Target, an ATP-cone domain-containing protein from the Microgenomates group: MNLQVIKRDGSIEEYSEFKIIRVMIAAGLKPDKAQSLTHLITKLLKSNSPLRVSSLEIRDKVIQELKKIDKDVVNLYSWYEKTKE

Starting design, a helical minibinder of 88 residues: SEKEREKKTKKIIDKIIKLAKKAGVKEAEDLLKKLEKAKKKGPPYNEEQLKLGIKILFIIIQKTKDKKIREIAKILFKKTFDLFSGSQ

Co-folded model of the target and the binder:
Amino acid sequence: MNLQVIKRDGSIEEYSEFKIIRVMIAAGLKPDKAQSLTHLITKLLKSNSPLRVSSLEIRDKVIQELKKIDKDVVNLYSWYEKTKE
Amino acid sequence: SEKEREKKTKKIIDKIIKLAKKAGVKEAEDLLKKLEKAKKKGPPYNEEQLKLGIKILFIIIQKTKDKKIREIAKILFKKTFDLFSGSQ
Repeated sequence: MNLQVIKRDGSIEEYSEFKIIRVMIAAGLKPDKAQSLTHLITKLLKSNSPLRVSSLEIRDKVIQELKKIDKDVVNLYSWYEKTKE
Repeated sequence: SEKEREKKTKKIIDKIIKLAKKAGVKEAEDLLKKLEKAKKKGPPYNEEQLKLGIKILFIIIQKTKDKKIREIAKILFKKTFDLFSGSQ
């Protein structure tokens, strides 16, 4: 069962670990770390809300976890997320 | 399509190199040399070149004192990130 994502404009799309992993890699995280971290984030998001999540909740959780790992990566990720505002 | 993605990758890399040369930010100089060497080998243009481009653009955004260059770098940064991640 896939989570639904409520985007900033109110539209709904299917939750995609692939997109999250690719954004982390683009921000400089190694692929195997991006995959393992995204799996963790997915589990945390589902434990809080098993059917649906906002894109802002995803962004906030990703930032929270990236801060623990690499400041340069979280800076790039955060800046990219700001381009969507 | 993969052919369309390759065309977009080529265009974005060319624009990034042009902007980085114009910006003249010394902190991006080594990465720019790497990107230029990779382009000189010719196609195919790949994801490593896009990752180099993202890093160069971020450095330009952070370091340039030229407001117009910073705004162009922000636009290219989003486009390059979107292309790499498969976002629209």

The site is a helical surface of the target. One stretch supplies Arg22, Val23, Ile25, Ala26 and Ala27, and another supplies Asn75, Leu76, Trp79, Tyr80 and Thr83. The binder faces them with helices 3 and 4, and all edits are to the binder. Every complex here is a computed model, and every binding outcome is a prediction from such models, not a measurement.

## Mutant 1: positions 58, 84 and 85

With leucine in place of Phe58, histidine in place of Phe84 and threonine in place of Ser85, predicted affinity falls sharply. In the starting design, Phe58 on helix 3 lies against the target's Asn75, Leu76 and Trp79. On helix 4, Phe84 covers the target's Arg22, Ile25 and Ala26, while Ser85 meets Arg22 and Val23. The mutant has no reliable modelled placement, and no single edit can be blamed.

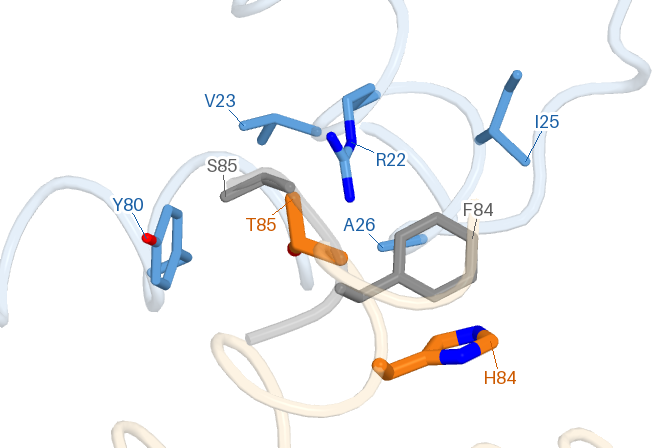
Thr85 and His84 near the target's Arg22, Val23, Ile25 and Ala26, with old side chains gray, new ones orange and target residues blue. Only one of the repeated predictions is pictured each time, with dashes for its possible hydrogen bonds; the text follows the consensus of the predictions, so the two can differ.

## Mutant 2: position 47

Tryptophan in place of Glu47 is predicted to be very damaging. The glutamate, on helix 3, forms a salt bridge with the target's Arg22. The uncharged indole finds no lasting partner, and the Phe58–Asn75 and Ser85–Arg22 contacts between binder and target also disappear. The charge pair probably helps seat the binder.

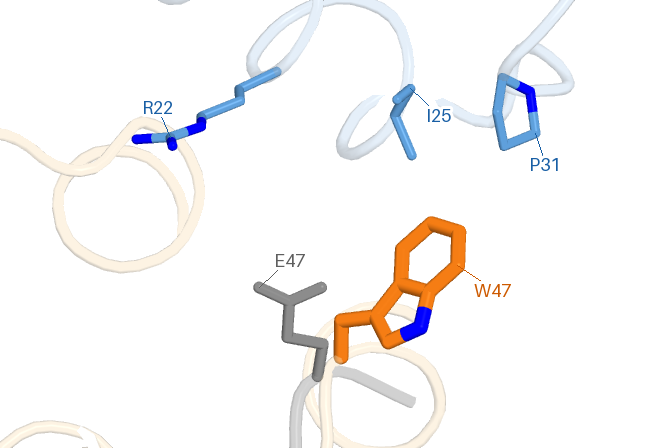
Tryptophan in place of Glu47, with the target's Arg22, Ile25 and Pro31.

## Mutant 3: positions 54, 81 and 84

This mutant has valine in place of Ile54, valine in place of Phe81 and leucine in place of Phe84. It is predicted to bind far worse. All three original side chains touch the target's Ala26, and Phe81, on helix 4, also reaches Val23, Ala27 and Tyr80. Shrinking them together may leave this nonpolar patch poorly covered, but the mutant's position is too uncertain to tell.

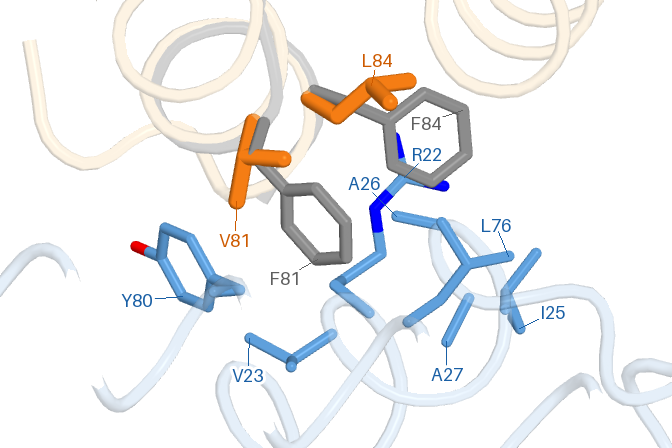
Val81 and Leu84, overlaid on the earlier pose, near the target's Val23, Ala26, Ala27 and Tyr80.

## Mutant 4: positions 54, 77 and 78

Predicted affinity is much lower with leucine in place of Ile54, histidine in place of Phe77 and glutamine in place of Lys78. On helix 4, Phe77 rests on the target's Leu76, Trp79 and Tyr80, and Lys78 on Thr83. A polar histidine may suit that greasy surface poorly. However, the model settles on no dependable arrangement, and the other edits could matter as much.

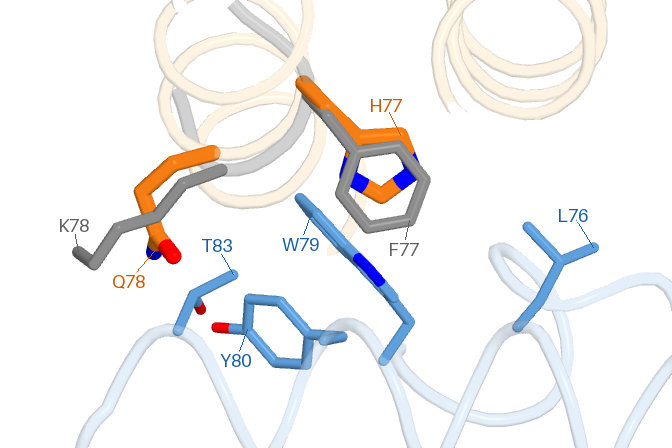
His77 and Gln78, overlaid on the earlier pose, beside the target's Leu76, Trp79, Tyr80 and Thr83.

## Mutant 5: position 85

Glutamine in place of Ser85 is expected to hurt. It keeps the contact with the target's Val23 and adds a hydrogen bond to Tyr80, but leaves Arg22. A new hydrogen bond need not be a net gain, since both partners give up water to make it. A compact residue may fit better here.

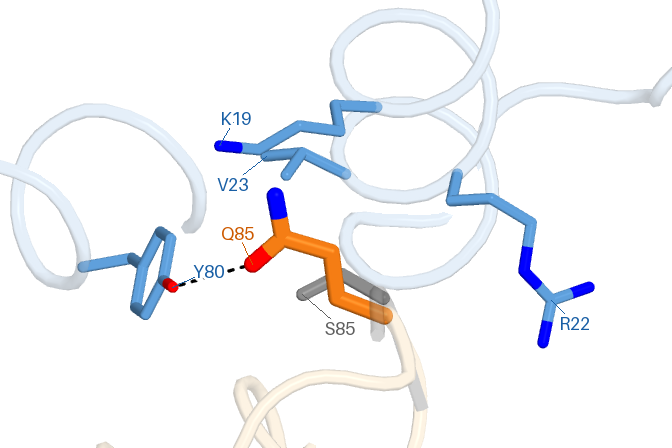
Glutamine in place of Ser85, with the target's Arg22, Val23 and Tyr80.

## Mutant 6: positions 51, 84 and 85

Isoleucine in place of Lys51, glutamine in place of Phe84 and tyrosine in place of Ser85 together lower predicted affinity greatly. Lys51, on helix 3, only grazes the target's Ile25 to begin with. The other edits put a polar amide by the target's Ala26 and a bulky ring where serine sat. Either could be costly, though no trustworthy pose emerges to show it.

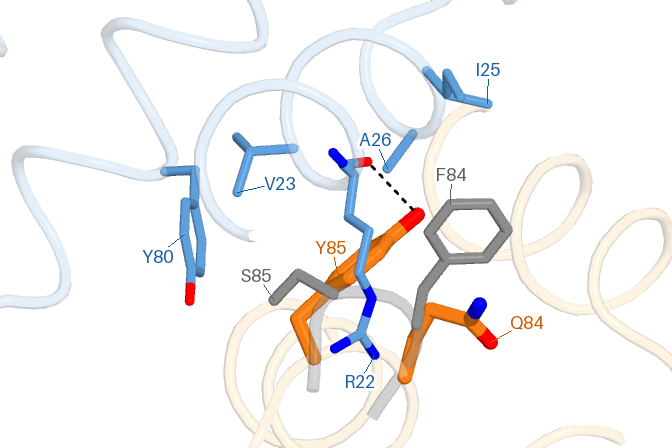
Tyr85 and Gln84 near the target's Arg22, Val23, Ile25 and Ala26.

## Mutant 7: position 82

With leucine in place of Asp82, the design is predicted to bind much worse. The aspartate, on helix 4, hydrogen-bonds to the target's Tyr80. Leucine still touches that residue but cannot accept a bond from its hydroxyl. The binder's Lys78 gains a hydrogen bond to the backbone of the target's Thr83, which apparently does not compensate.

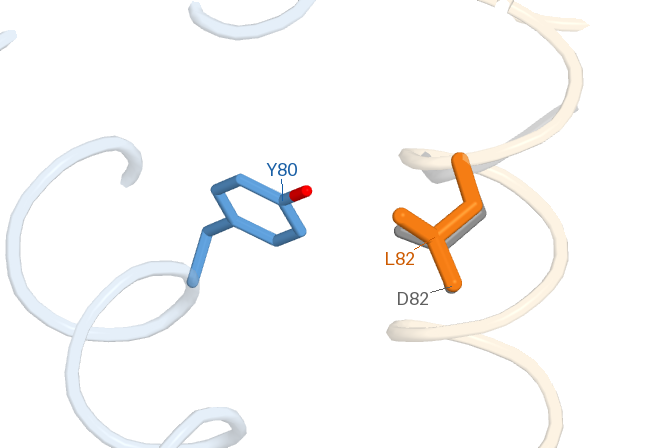
Leucine in place of Asp82, beside the target's Tyr80.

## Mutant 8: positions 47, 58 and 81

Here phenylalanine in place of Glu47 accompanies methionine in place of Phe58 and tyrosine in place of Phe81. Predicted affinity drops steeply, and the binder cannot be placed with confidence. The edits remove the charge that pairs with the target's Arg22, take a ring away from Trp79 and bring a hydroxyl to the nonpolar patch around Ala26. Mutant 2 suggests that the first change alone could be costly.

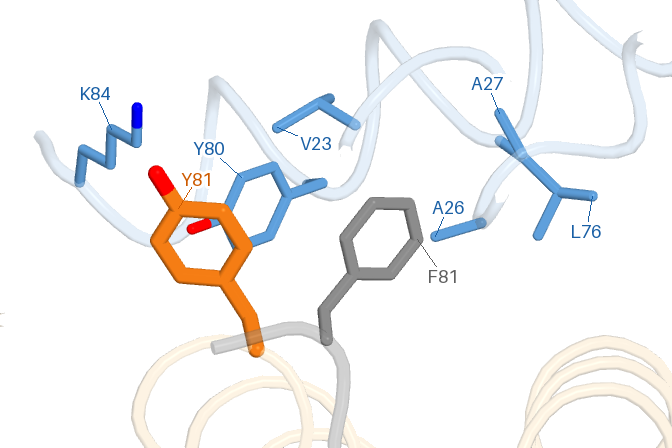
Tyr81, overlaid on the earlier pose, among the target's Val23, Ala26, Ala27, Leu76 and Tyr80.

## Mutant 9: position 58

Valine in place of Phe58 is predicted to be severely damaging. This edit alone leaves the binder without a well-defined pose. A short, branched side chain probably cannot span the target's Asn75, Leu76 and Trp79 as the ring does, so being hydrophobic seems insufficient.

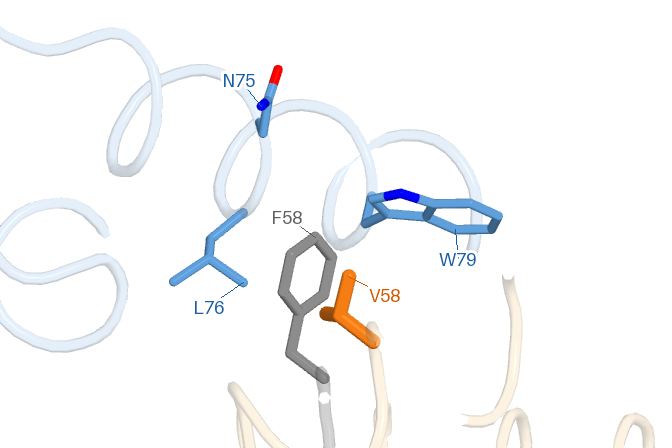
Valine in place of Phe58, facing the target's Asn75, Leu76 and Trp79.

## Mutant 10: positions 9, 45 and 56

Valine in place of Thr9, phenylalanine in place of Tyr45 and valine in place of Ile56 leave predicted affinity about the same. They sit in helix 1, a loop and helix 3, respectively, and none keeps up contact with the target before or after. The starting design remains the best design so far.

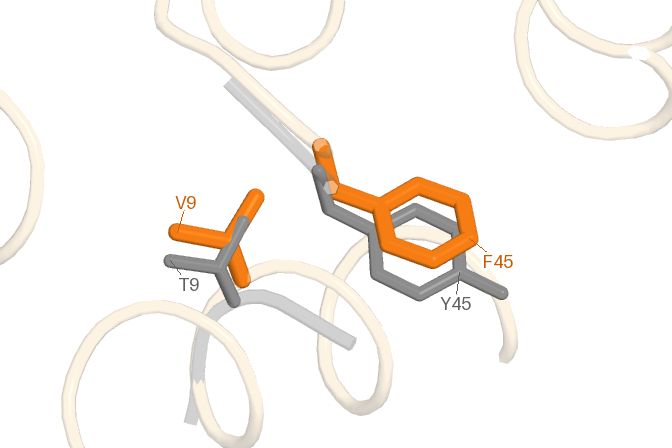
Val9 and Phe45, with no target residue near enough to draw.

## Mutant 11: position 74

Arginine in place of Lys74 is predicted to be tolerated, with no clear gain. The lysine, on helix 4, lies against the target's Trp79, whereas arginine merely brushes it. Either this contact contributes little or the retained positive charge serves well enough. The edit is not kept.

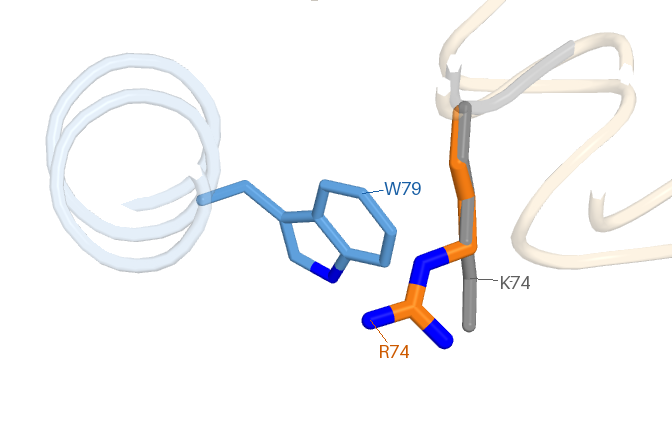
Arginine in place of Lys74, near the target's Trp79.

## Mutant 12: positions 58, 84 and 85

With tyrosine in place of Phe58, valine in place of Phe84 and alanine in place of Ser85, predicted affinity rises. Tyr58 keeps an aromatic ring on the target's Asn75, Leu76 and Trp79. Val84 gives up packing against Arg22 and Ile25, but retains Ala26 and the backbone hydrogen bond to Arg22. Ala85 meets Arg22 and Val23, as serine did.

The binder's Lys51 now settles against the target's Ile25, and Ile54 reaches Leu76. Smaller residues on helix 4 may let helix 3 sit more snugly, but the credit belongs to the set. All three edits carry forward in the best design so far.

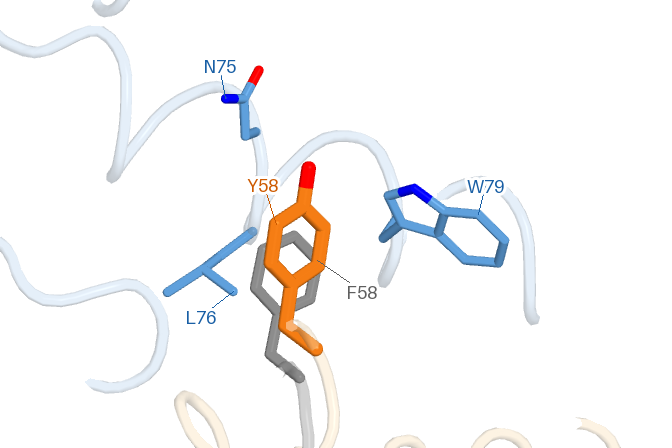
Tyrosine in place of Phe58, with the target's Asn75, Leu76 and Trp79.

## Mutant 13: position 58

Glutamate in place of Tyr58 is expected to hurt badly. It still touches the target's Leu76 and Trp79 but loses Asn75. The binder's Lys74 also leaves Trp79, while Phe77 picks up Thr83. Setting a carboxylate against nonpolar side chains is probably expensive, and the result again points to a ring here.

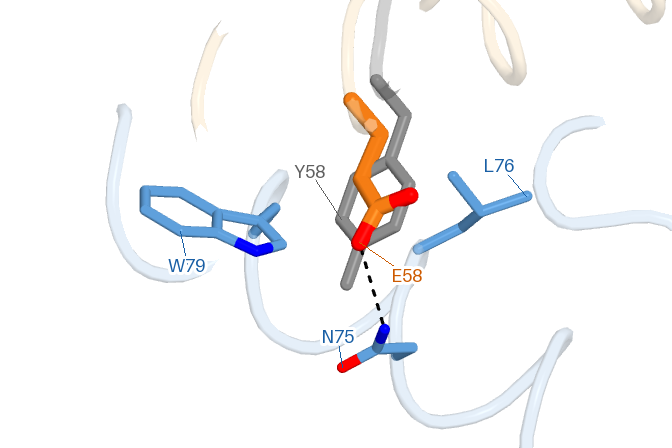
Glutamate in place of Tyr58, facing the target's Asn75, Leu76 and Trp79.

## Mutant 14: position 77

Leucine in place of Phe77 is predicted to be advantageous. It stays on the target's Trp79 and releases Leu76 and Tyr80, while the binder's Lys78 gains contact with Tyr80. The smaller hydrophobic residue may give its neighbours room, although the contacts alone do not establish why it helps. This mutant becomes the best design so far.

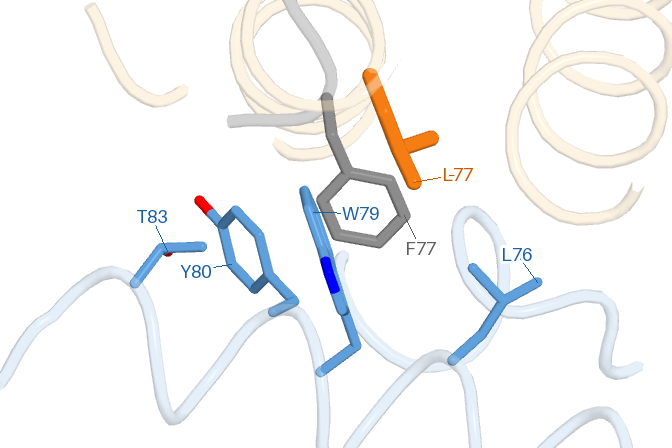
Leucine in place of Phe77, with the target's Leu76, Trp79, Tyr80 and Thr83.

## Mutant 15: position 87

Predicted affinity is essentially unchanged with alanine in place of Ser87. In the binder's tail, serine has no regular target partner, and alanine only skims the target's Tyr80. So faint a contact probably adds little, and the edit is dropped.

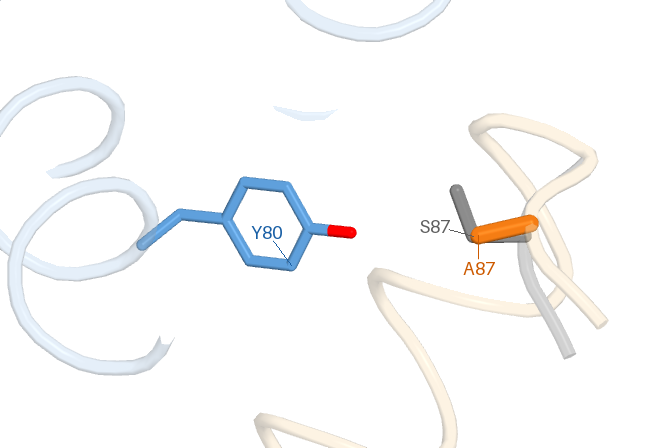
Alanine in place of Ser87, near the target's Tyr80.

## Mutant 16: positions 44, 56 and 80

The mutant with serine in place of Pro44, valine in place of Ile56 and methionine in place of Thr80 is predicted to bind worse. These positions, in a loop, helix 3 and helix 4, hold no stable target contact in either form. Yet the binder's Glu47 loses its salt bridge to Arg22, Lys51 leaves Ile25 and Tyr58 leaves Asn75, although Val84 gains packing on Arg22. The effect seems indirect, perhaps a shift of helix 3 within the fold.

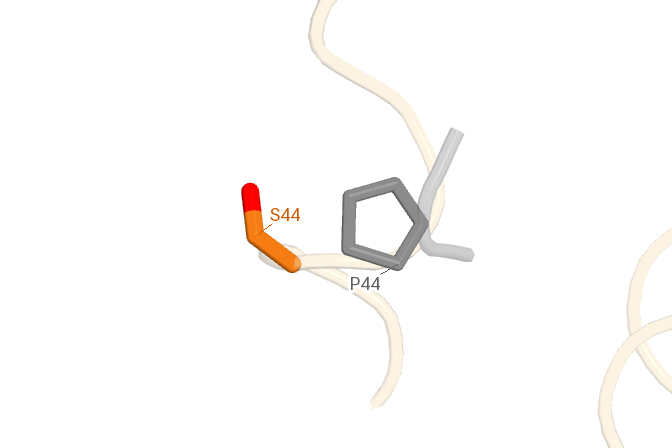
Serine in place of Pro44, with the old binder overlaid on the new pose and no target residue close enough to draw.

## Mutant 17: position 47

With lysine in place of Glu47, predicted affinity is lower. A positive charge replaces the partner of the target's Arg22 and finds no contact of its own. The binder's Val84 also loses its backbone hydrogen bond to Arg22, suggesting that the salt bridge helps position the arginine.

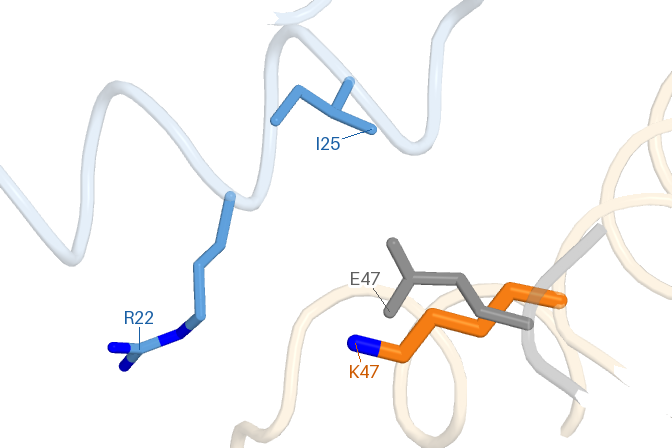
Lysine in place of Glu47, with the target's Arg22 and Ile25.

## What the predictions favor

The best design overall is mutant 14: SEKEREKKTKKIIDKIIKLAKKAGVKEAEDLLKKLEKAKKKGPPYNEEQLKLGIKILYIIIQKTKDKKIREIAKILLKKTFDLVAGSQ

It carries Tyr58, Leu77, Val84 and Ala85, has a confidently modelled interface and is predicted to bind better than the starting design.

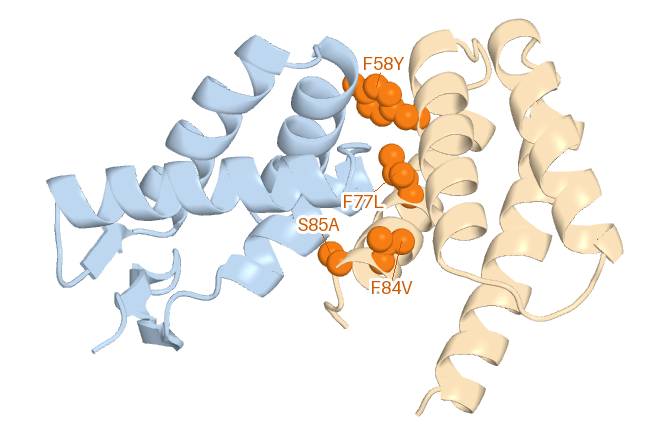
The whole final complex, with the target pale blue, the binder pale orange and side chains that differ from the start as orange spheres.

The predictions favor a hydrophobic core with specific polar partners beside it. At the target's Leu76 and Trp79, they favor an aromatic ring at binder position 58 and leucine over phenylalanine at 77. Ile54 and Phe81 cover the nonpolar patch around the target's Ala26, though neither was edited alone. Compact valine and alanine suit positions 84 and 85, at least alongside Tyr58.

For the polar partners, the models favor a carboxylate at binder position 47 for the target's Arg22 and a hydrogen-bond acceptor such as aspartate at 82 for its Tyr80. They argue against losing either partner, a short or acidic side chain at 58, and glutamine at 85. Even edits away from the target need care, since they may move the helices that carry these contacts.